User: The target is a tyrosine specific protein phosphatases domain-containing protein from Betaproteobacteria.

Target sequence: MTSRLKAVIDELYRPAQRRKVFALSRAEAESLPRLPTTAVISITAPERPPANLDGFEHLLRLSFADVDHLGIELSARAREKVSKAFTVDQAEQVLSFVTGLPPGILSIVAHCEGGYSRSCAVAYVLNELYGYTVEFERLQNANPSVVKMLRKAAATHTKR

Starting minibinder: MSEYEKFKKTNGKRGYITFEEYQVQKKQAEGINRRVREAGSATEEEWEEIFEEAKREVEEENQ

A model of the two together, with the target as the first chain:
């Protein structure tokens, strides 16, 4: 277990004025204690099985490819992945899940396979929308299309 | 299935925490969850007091 993961675990259930969001790899998320104060947003590639996250009471599972599908230039391989890209319905699910969490949820873990693109985009936007605490230095490679779609969904979601 | 067996199927297979550490963290998190829900809002100082009290309660139970 890395020193960062140990520090994350220590922070999972510390109350604060602001909820915390951690972007983790699949392996890191699967290793977490199943605490009642932690909600999980689990992002898997469409070809991978679900992550082993039994025991979390608040769990959203999403399946979409790590593709910058709103980008200007797409390779042939990237164009094939567009059909499995992050959708507006999935963005709505993220926002509905988060805004529906009870006040006893102190931390949200977003994970994808590597913990550096899709999950980081979720963490980044949750900080932007709700002021949740994030590790900004770890969010540099957030998937830009996921960020854009969450922002767009948020513009319509606030009327709910 | 026992709580230990559930733990072994998830956390314990990876060896990242012991069952005893998990039990302590879970009890602390449960106490914090309850207090946070009851408080609704608090200052940072009050949140820290909630955290420390929940930790102390579990530590005293383990003595």
């Amino acid at each position: 277990m890395t020193s960062r993961l140990k520090a994350v675990i220590d922070e999972l259930y510390r109350p604060a004025q602001r909820r915390k969001v951690f972007a983790l790899s699949r392996a890191e998320a699967e290793s977490l204690p199943r605490l009642p104060t932690t909600a999980v947003i689990s992002i898997t590639a469409p070809e991978r099985p679900p992550a082993n996250l039994d025991g979390f009471e608040h769990l959203l599972r999403l399946s979409f490819a790590d593709v910058d599908h709103l980008g200007i230039e797409l390779s042939a391989r990237a164009r094939e992945k567009v059909s499995k890209a992050f959708t507006v319905d999935q963005a709505e699910q993220v926002l509905s899940f988060v805004t529906g969490l009870p006040p006893g949820i102190l931390s949200i873990v977003a994970h994808c396979e590597g913990g550096y693109s899709r999950s980081c985009a979720v963490a980044y936007v949750l900080n932007e929308l709700y002021g949740y605490t994030v590790e900004f230095e770890r969010l540099q490679n957030a998937n830009p299309s996921v960020v854009k779609m969450l922002r767009k969904a948020a513009a319509t979601h606030t009327k709910r | 299935m026992s709580e230990y067996e559930k733990f072994k199927k998830t956390n314990g297979k990876r060896g990242y925490i012991t069952f005893e550490e998990y039990q302590v963290q879970k009890k602390q998190a449960e106490g914090i969850n309850r207090r946070v829900r009851e408080a609704g809002s608090a200052t940072e100082e009050e949140w820290e007091e909630i955290f420390e009290e929940a930790k102390r309660e579990v530590e005293e139970e383990n003595q």

Advisor: All structures and outcomes discussed here are computed estimates, not measurements.

User: Might the binder's Gln28Thr variant be expected to bind the target more poorly?

Advisor: No; it is predicted to bind better and becomes the incumbent, the design that further mutations build on. In helix 2, Gln28 hydrogen-bonds to target Tyr13, whereas the shorter threonine has no steady partner. However, binder Ile17 gains contact with target Pro33, and binder Ile32 moves from target Tyr13 and Pro15 to Pro103 and Gly104. The smaller side chain may let the binder settle differently.

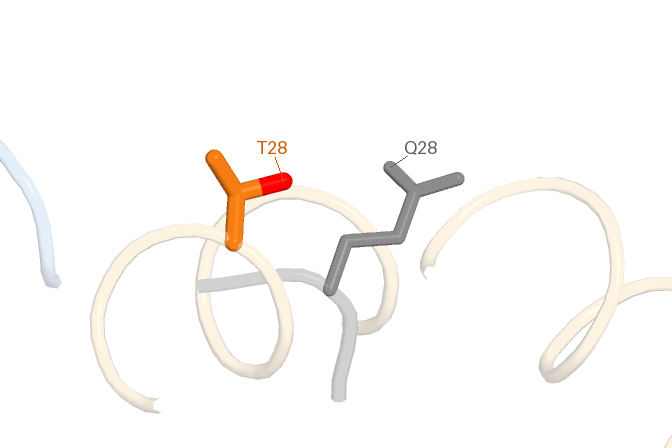
Gln28Thr, with the old binder overlaid on the new pose, the old side chain gray and the new orange; target residues, otherwise blue, are too distant to appear. These views use one predicted model apiece and draw its polar contacts as dashes; the text follows the consensus of the predictions, so the two can differ.

User: Is Tyr16Leu/Lys26Glu/Ile32Val predicted to improve on the incumbent?

Advisor: Yes, an improvement is predicted, and all three mutations carry forward. In the binder's loop, Leu16 keeps target Pro33 and trades Met1 and Ile9 for Leu32. In helix 2, Val32 retains isoleucine's partners, while Glu26 rests on target Pro36, near the like-charged Glu57. Better nonpolar fit may outweigh that repulsion, but no single mutation can be credited.

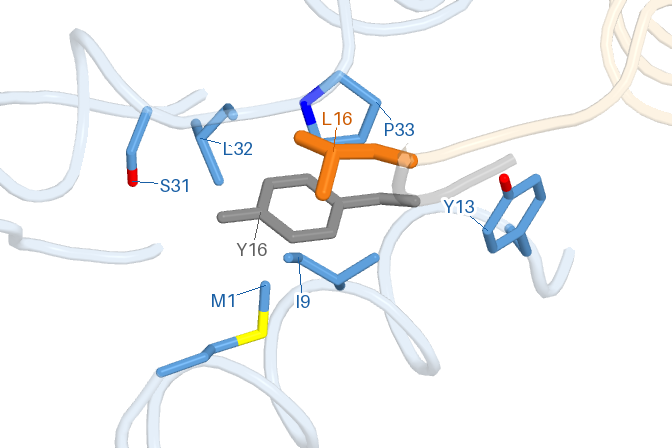
Tyr16Leu beside target Met1, Ile9, Leu32 and Pro33.

User: Would Gln25Phe be a step backward for this binder?

Advisor: Yes, predicted binding worsens sharply. From helix 2, Gln25 hydrogen-bonds to target Thr37 and the backbone of target Tyr13. Phenylalanine adds contact with target Leu35 but can form neither bond, suggesting that extra nonpolar surface cannot replace them.

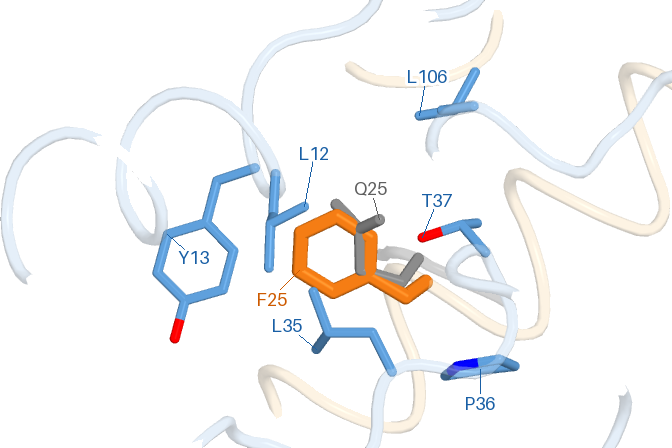
Gln25Phe among target Tyr13, Leu35, Pro36 and Thr37.

User: In what direction, if any, would Tyr22Gly/Glu26Leu move binding?

Advisor: Steeply downward, by prediction. Both original helix 2 residues lie against target Pro36, but the variant cannot be placed reliably, so its contacts are unknown. Glycine removes the ring and tends to destabilize helices, either of which could contribute.

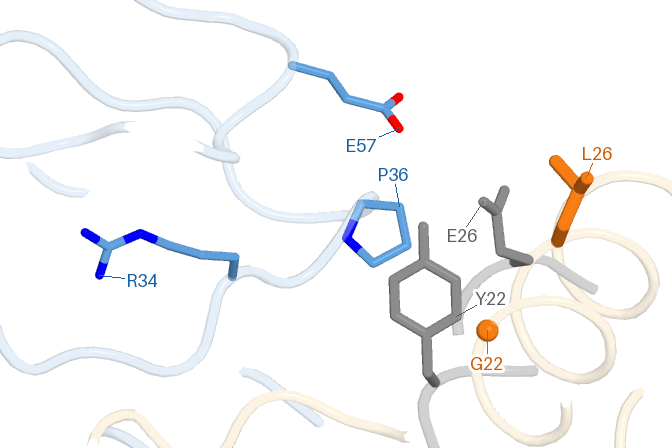
Tyr22Gly/Glu26Leu overlaid on the earlier pose, with target Arg34, Pro36 and Glu57.

User: Should we expect poorer binding from Glu26Lys/Glu48Arg?

Advisor: No; modelled binding improves, making this the incumbent. The restored Lys26 still touches target Pro36 and turns the repulsion with target Glu57 into a salt bridge. Arg48, in helix 3, only grazes target Pro15, where glutamate had no steady contact. Binder Gln25 also gains target Leu35 and a bond to the Thr37 backbone, though binder Lys6 loses its own bridge to Glu57. Charge matching at 26 is a plausible cause, but the mutations are not separated.

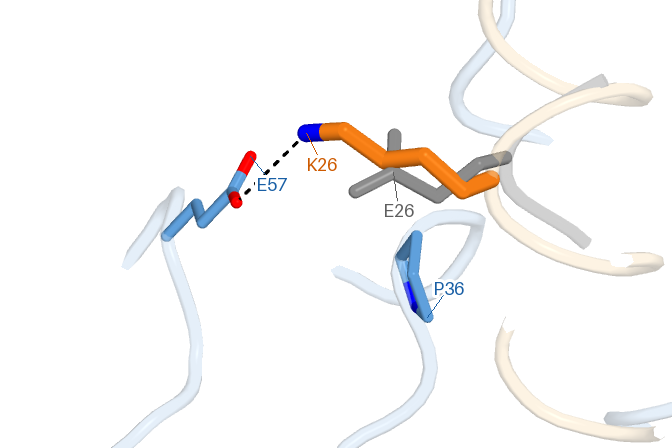
Glu26Lys beside target Pro36 and Glu57.

User: Is Asn11Phe predicted to outperform the incumbent?

Advisor: No, it is a large predicted step backward. In helix 1, Asn11 lies against target Arg34 and hydrogen-bonds to its backbone. The variant has no dependable pose; phenylalanine's inability to make that side-chain bond may be why.

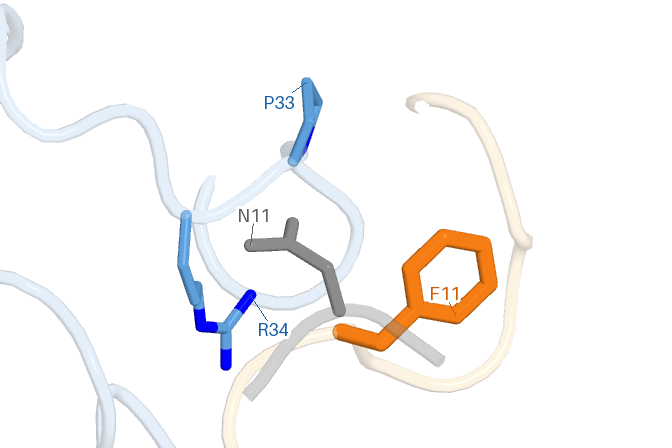
Asn11Phe near target Pro33 and Arg34.

User: Would Glu44Phe set this binder back?

Advisor: No, the prediction is more like standing still, so Glu44 stays. This helix 3 glutamate touches target Gln17, and phenylalanine reaches Ala16 as well. Apparently neither the charge nor the added contact matters much.

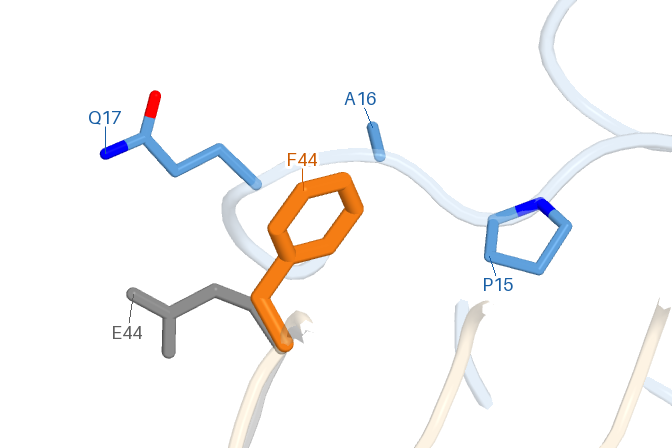
Glu44Phe alongside target Pro15, Ala16 and Gln17.

User: Which way, if at all, would Leu16Thr/Gln25Leu/Glu44Arg shift binding?

Advisor: Far downward in the predictions. Binder Thr16 keeps target Pro33 but loses Met1 and Leu32. Binder Leu25 retains much of glutamine's packing without its hydrogen bonds, and Arg44 still touches target Gln17. The losses at 16 and 25 seem the likelier causes.

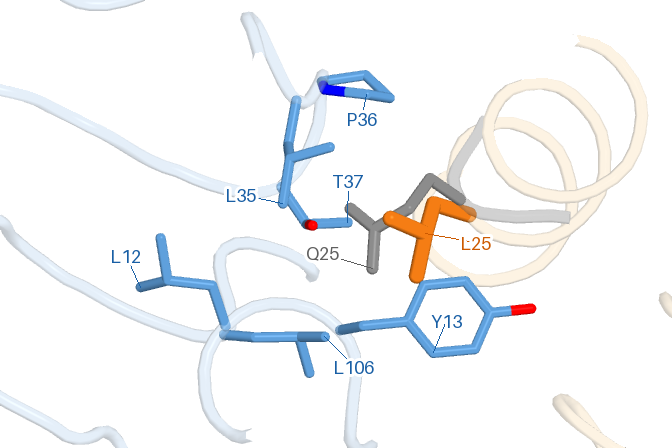
Gln25Leu among target Tyr13, Leu35, Pro36 and Thr37.

User: Might Glu21Asn be expected to weaken binding?

Advisor: Yes, much poorer binding is expected. In helix 2, Glu21 rests against target Tyr13, and asparagine keeps that contact while adding a hydrogen bond. Elsewhere, contacts are both gained and lost, so they do not readily explain the drop.

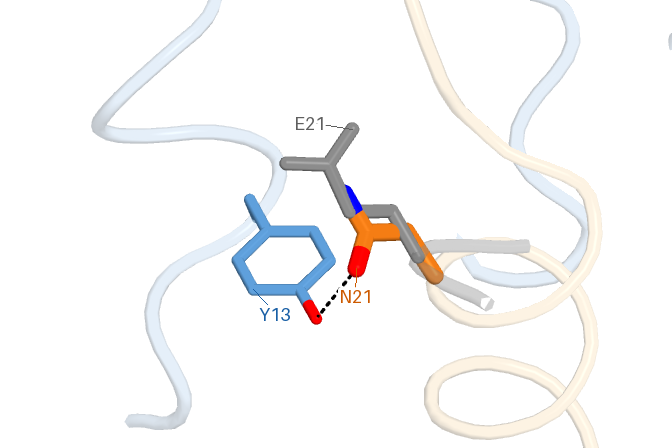
Glu21Asn next to target Tyr13.

User: Do the predictions make Gln25Asn/Phe51Tyr an improvement?

Advisor: No, they show a major setback. The shorter Asn25 still bonds to target Thr37 but no longer reaches Tyr13 or Pro36. In helix 3, Phe51 touches target Tyr13, Arg14 and Pro15, while tyrosine keeps only Pro15. Binder Glu21 also leaves target Tyr13, so a loosened hold on that residue may be responsible.

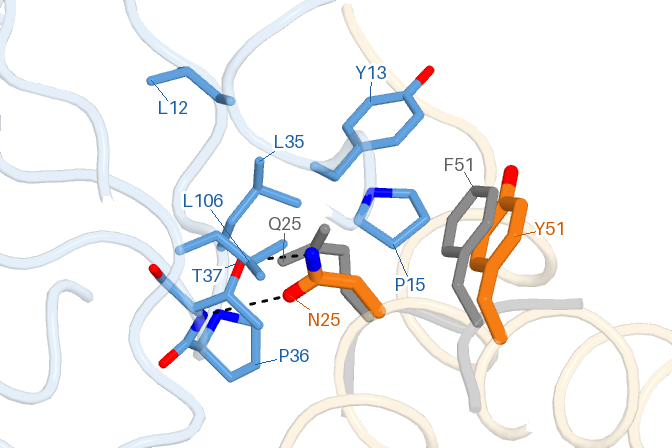
Gln25Asn/Phe51Tyr with target Tyr13, Pro15, Pro36 and Thr37.

User: Would Tyr22Pro/Glu44Phe be a step backward?

Advisor: Yes, computed binding worsens greatly, and no reliable pose emerges. Since Glu44Phe alone is about neutral, suspicion falls on Pro22. It removes the ring that meets target Pro36 and, lacking a backbone amide hydrogen, may disrupt helix 2.

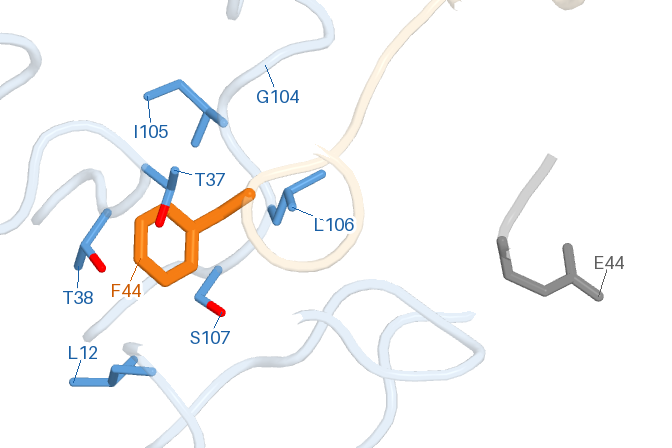
Glu44Phe, with the variant overlaid on the earlier pose, near target Leu12, Thr37, Gly104 and Leu106.

User: In what direction, if any, would Arg14Phe/Ala29Asn take binding?

Advisor: Sharply downward, as modelled. In the incumbent, helix 1's Arg14 lies against target Arg34, and helix 2's Ala29 against target Gly104. Asparagine might crowd that close approach, but the variant's placement is too uncertain to assign blame.

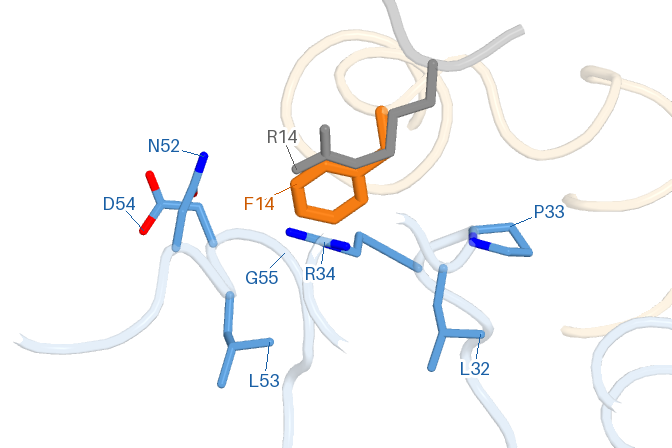
Arg14Phe overlaid on the earlier pose, near target Arg34, Asn52 and Asp54.

User: Might Leu16Trp/Tyr22Trp/Val32Arg bind more poorly?

Advisor: Yes, far poorer binding is expected. Binder Trp16 and Arg32 gain hydrogen bonds to the backbones of target Ser31 and Ala16, respectively, but give up target Leu32 and Pro103. Binder Trp22 only brushes target Pro36 and Arg34, and binder Gln25 loses its bond to the target's Thr37 backbone. The added bulk may push helix 2 out of position.

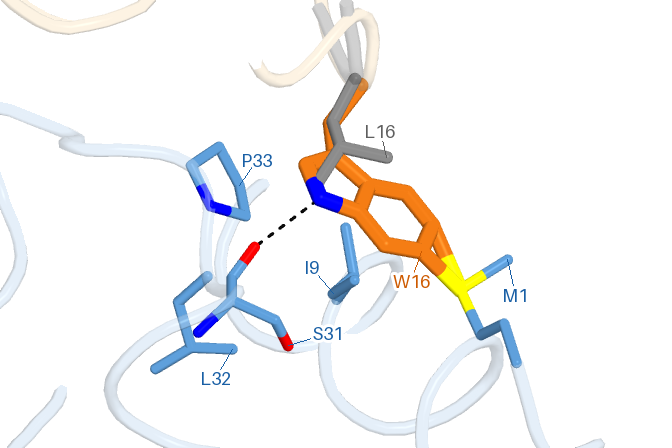
Leu16Trp among target Met1, Ile9, Ser31, Leu32 and Pro33.

User: Is Arg14Tyr predicted to be better than the incumbent?

Advisor: No, it is predicted to be much worse. Tyrosine removes the like-charge pairing with target Arg34 and hydrogen-bonds to target Asn52, but abandons the packing against Arg34. Binder Gln25 and Thr28 also lose contacts around target Thr37. The arginine's fit may be worth more than its repulsion costs.

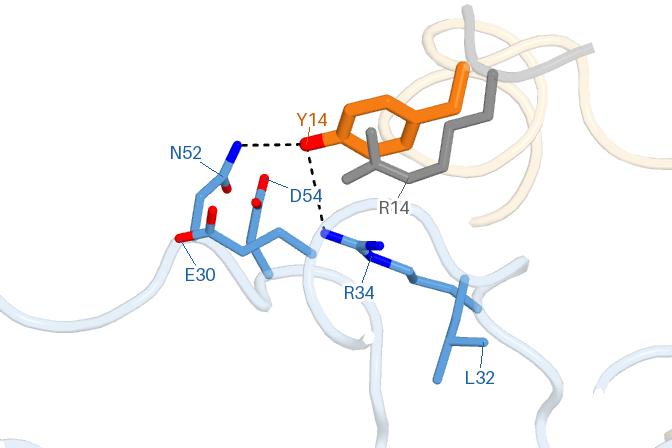
Arg14Tyr near target Arg34, Asn52 and Asp54.

User: Would the binder lose ground with Glu44Val/Trp47Arg?

Advisor: Yes, predicted binding falls a long way. In helix 3, Trp47 lies against target Arg18, Arg19 and Leu106. Arginine bonds to the target's Pro103 backbone, but sacrifices that packing and brings positive charge near Arg19. Binder Val44 keeps target Gln17 and adds Arg18, so replacing the tryptophan looks the more costly change.

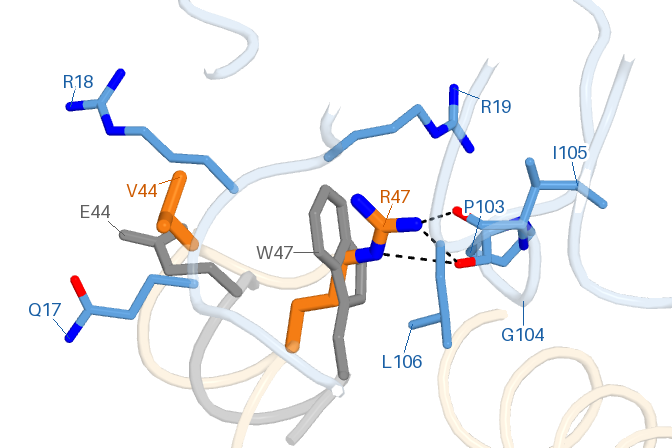
Glu44Val/Trp47Arg, with the old binder overlaid on the new pose, near target Gln17, Arg18, Arg19, Pro103 and Leu106.

User: Where, if anywhere, would Tyr22Phe/Phe51Tyr move binding?

Advisor: Far downward, according to the prediction. Binder Phe22 preserves the contact with target Pro36, whereas Tyr51 again loses target Tyr13 and Arg14. Both variants containing Tyr51 fare badly, hinting that its hydroxyl is poorly accommodated, although neither isolates it.

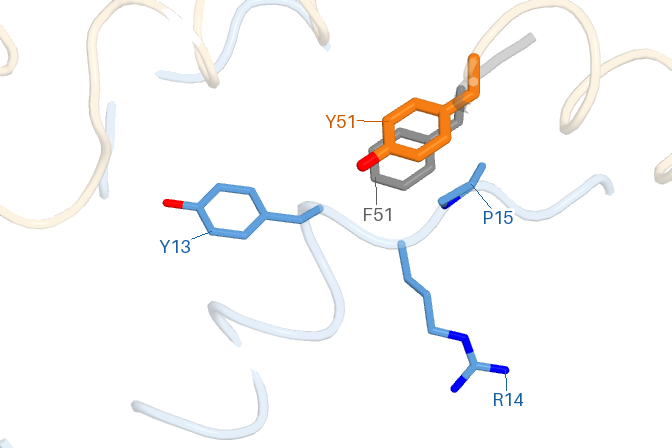
Phe51Tyr beside target Tyr13, Arg14 and Pro15.

User: Should Leu16His/Glu44Leu be expected to bind less well?

Advisor: Yes, much weaker binding is predicted. Binder His16 exchanges target Leu32 for Ile9 and a bond to the Ser31 backbone, while Leu44 adds target Ala16, as the neutral Phe44 does. Binder Gln25 and Thr28 lose contacts around target Thr37. The more polar histidine is the likelier culprit, perhaps by shifting how the binder sits.

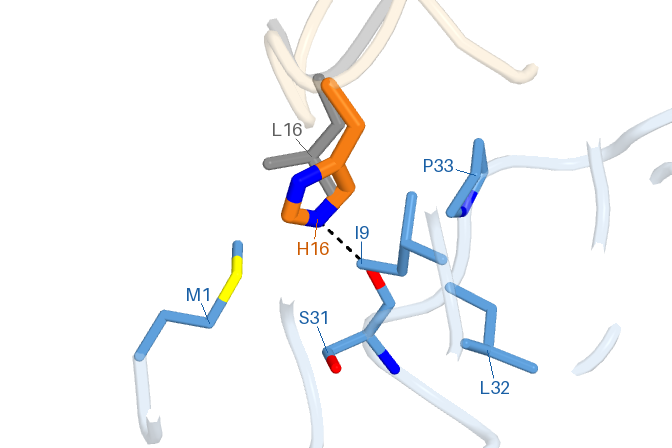
Leu16His among target Met1, Ile9, Ser31, Leu32 and Pro33.

User: Is Gln25Phe predicted to be an improvement when made on the present incumbent?

Advisor: No, it is a predicted step backward. The ring keeps glutamine's packing partners and adds target Leu106, but forfeits the hydrogen bonds to target Tyr13 and Thr37. New bonds elsewhere, including binder Tyr22 to target Glu57, apparently fail to compensate.

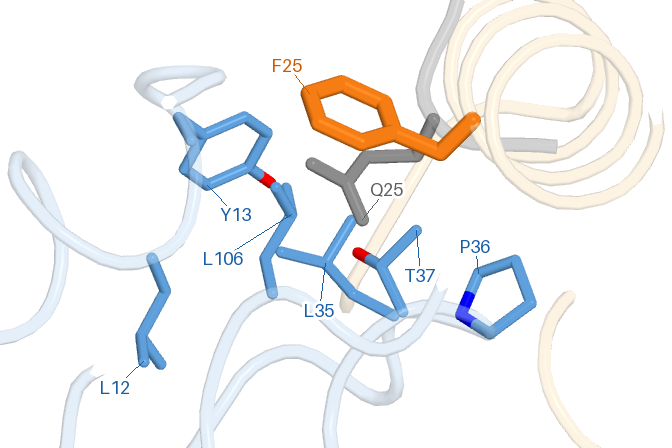
Gln25Phe with target Tyr13, Leu35, Pro36, Thr37 and Leu106.

User: Would Leu16Pro/Glu21Ala/Gln25Tyr be a setback?

Advisor: Yes, modelled binding worsens severely. Binder Pro16 retains only target Pro33, and Ala21 no longer reaches target Tyr13. Binder Tyr25 bonds to the Tyr13 backbone but loses the bonds to target Thr37. Any of these losses could contribute.

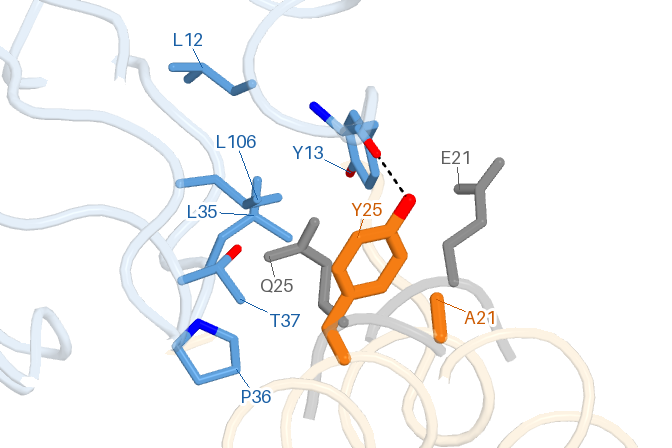
Glu21Ala/Gln25Tyr near target Tyr13, Pro36 and Thr37.

User: Which design is best overall, and what does this target want from a binder?

Advisor: The best carries Tyr16Leu/Gln28Thr/Ile32Val/Glu48Arg, with Lys26 restored. It is predicted to bind far better than the starting design, and its interface is modelled with confidence.

Final sequence: MSEYEKFKKTNGKRGLITFEEYQVQKKTAEGVNRRVREAGSATEEEWREIFEEAKREVEEENQ

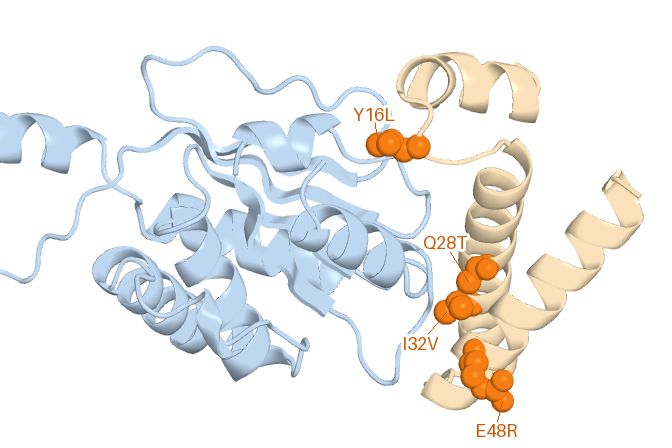
The whole final complex, with the target pale blue, the binder pale orange and side chains that differ from the start as orange spheres.

The predictions favor glutamine at binder position 25, apparently for an amide with enough reach to bond to both target Tyr13 and Thr37. Nearby, they favor threonine over glutamine at 28 and glutamate over asparagine at 21. On helix 1, they prefer Asn11 and Arg14 to the aromatic replacements tried beside target Arg34.

Combined mutations suggest, less firmly, a medium aliphatic side chain at binder position 16 against target Leu32 and Pro33, a six-membered aromatic ring at 22 against target Pro36, and a positive charge at 26 facing target Glu57. They also point to compact nonpolar residues at 29 and 32 by target Gly104, tryptophan at 47 against target Arg18 and Arg19, and phenylalanine at 51 against target Tyr13. Binder position 44 looks more tolerant.

The predictions argue against glycine or proline at binder position 22, positive charge at 47, and trading Gln25's hydrogen bonds for nonpolar bulk. They also caution against judging a mutation by a new hydrogen bond alone, since several variants gain one while losing established packing and predicted binding.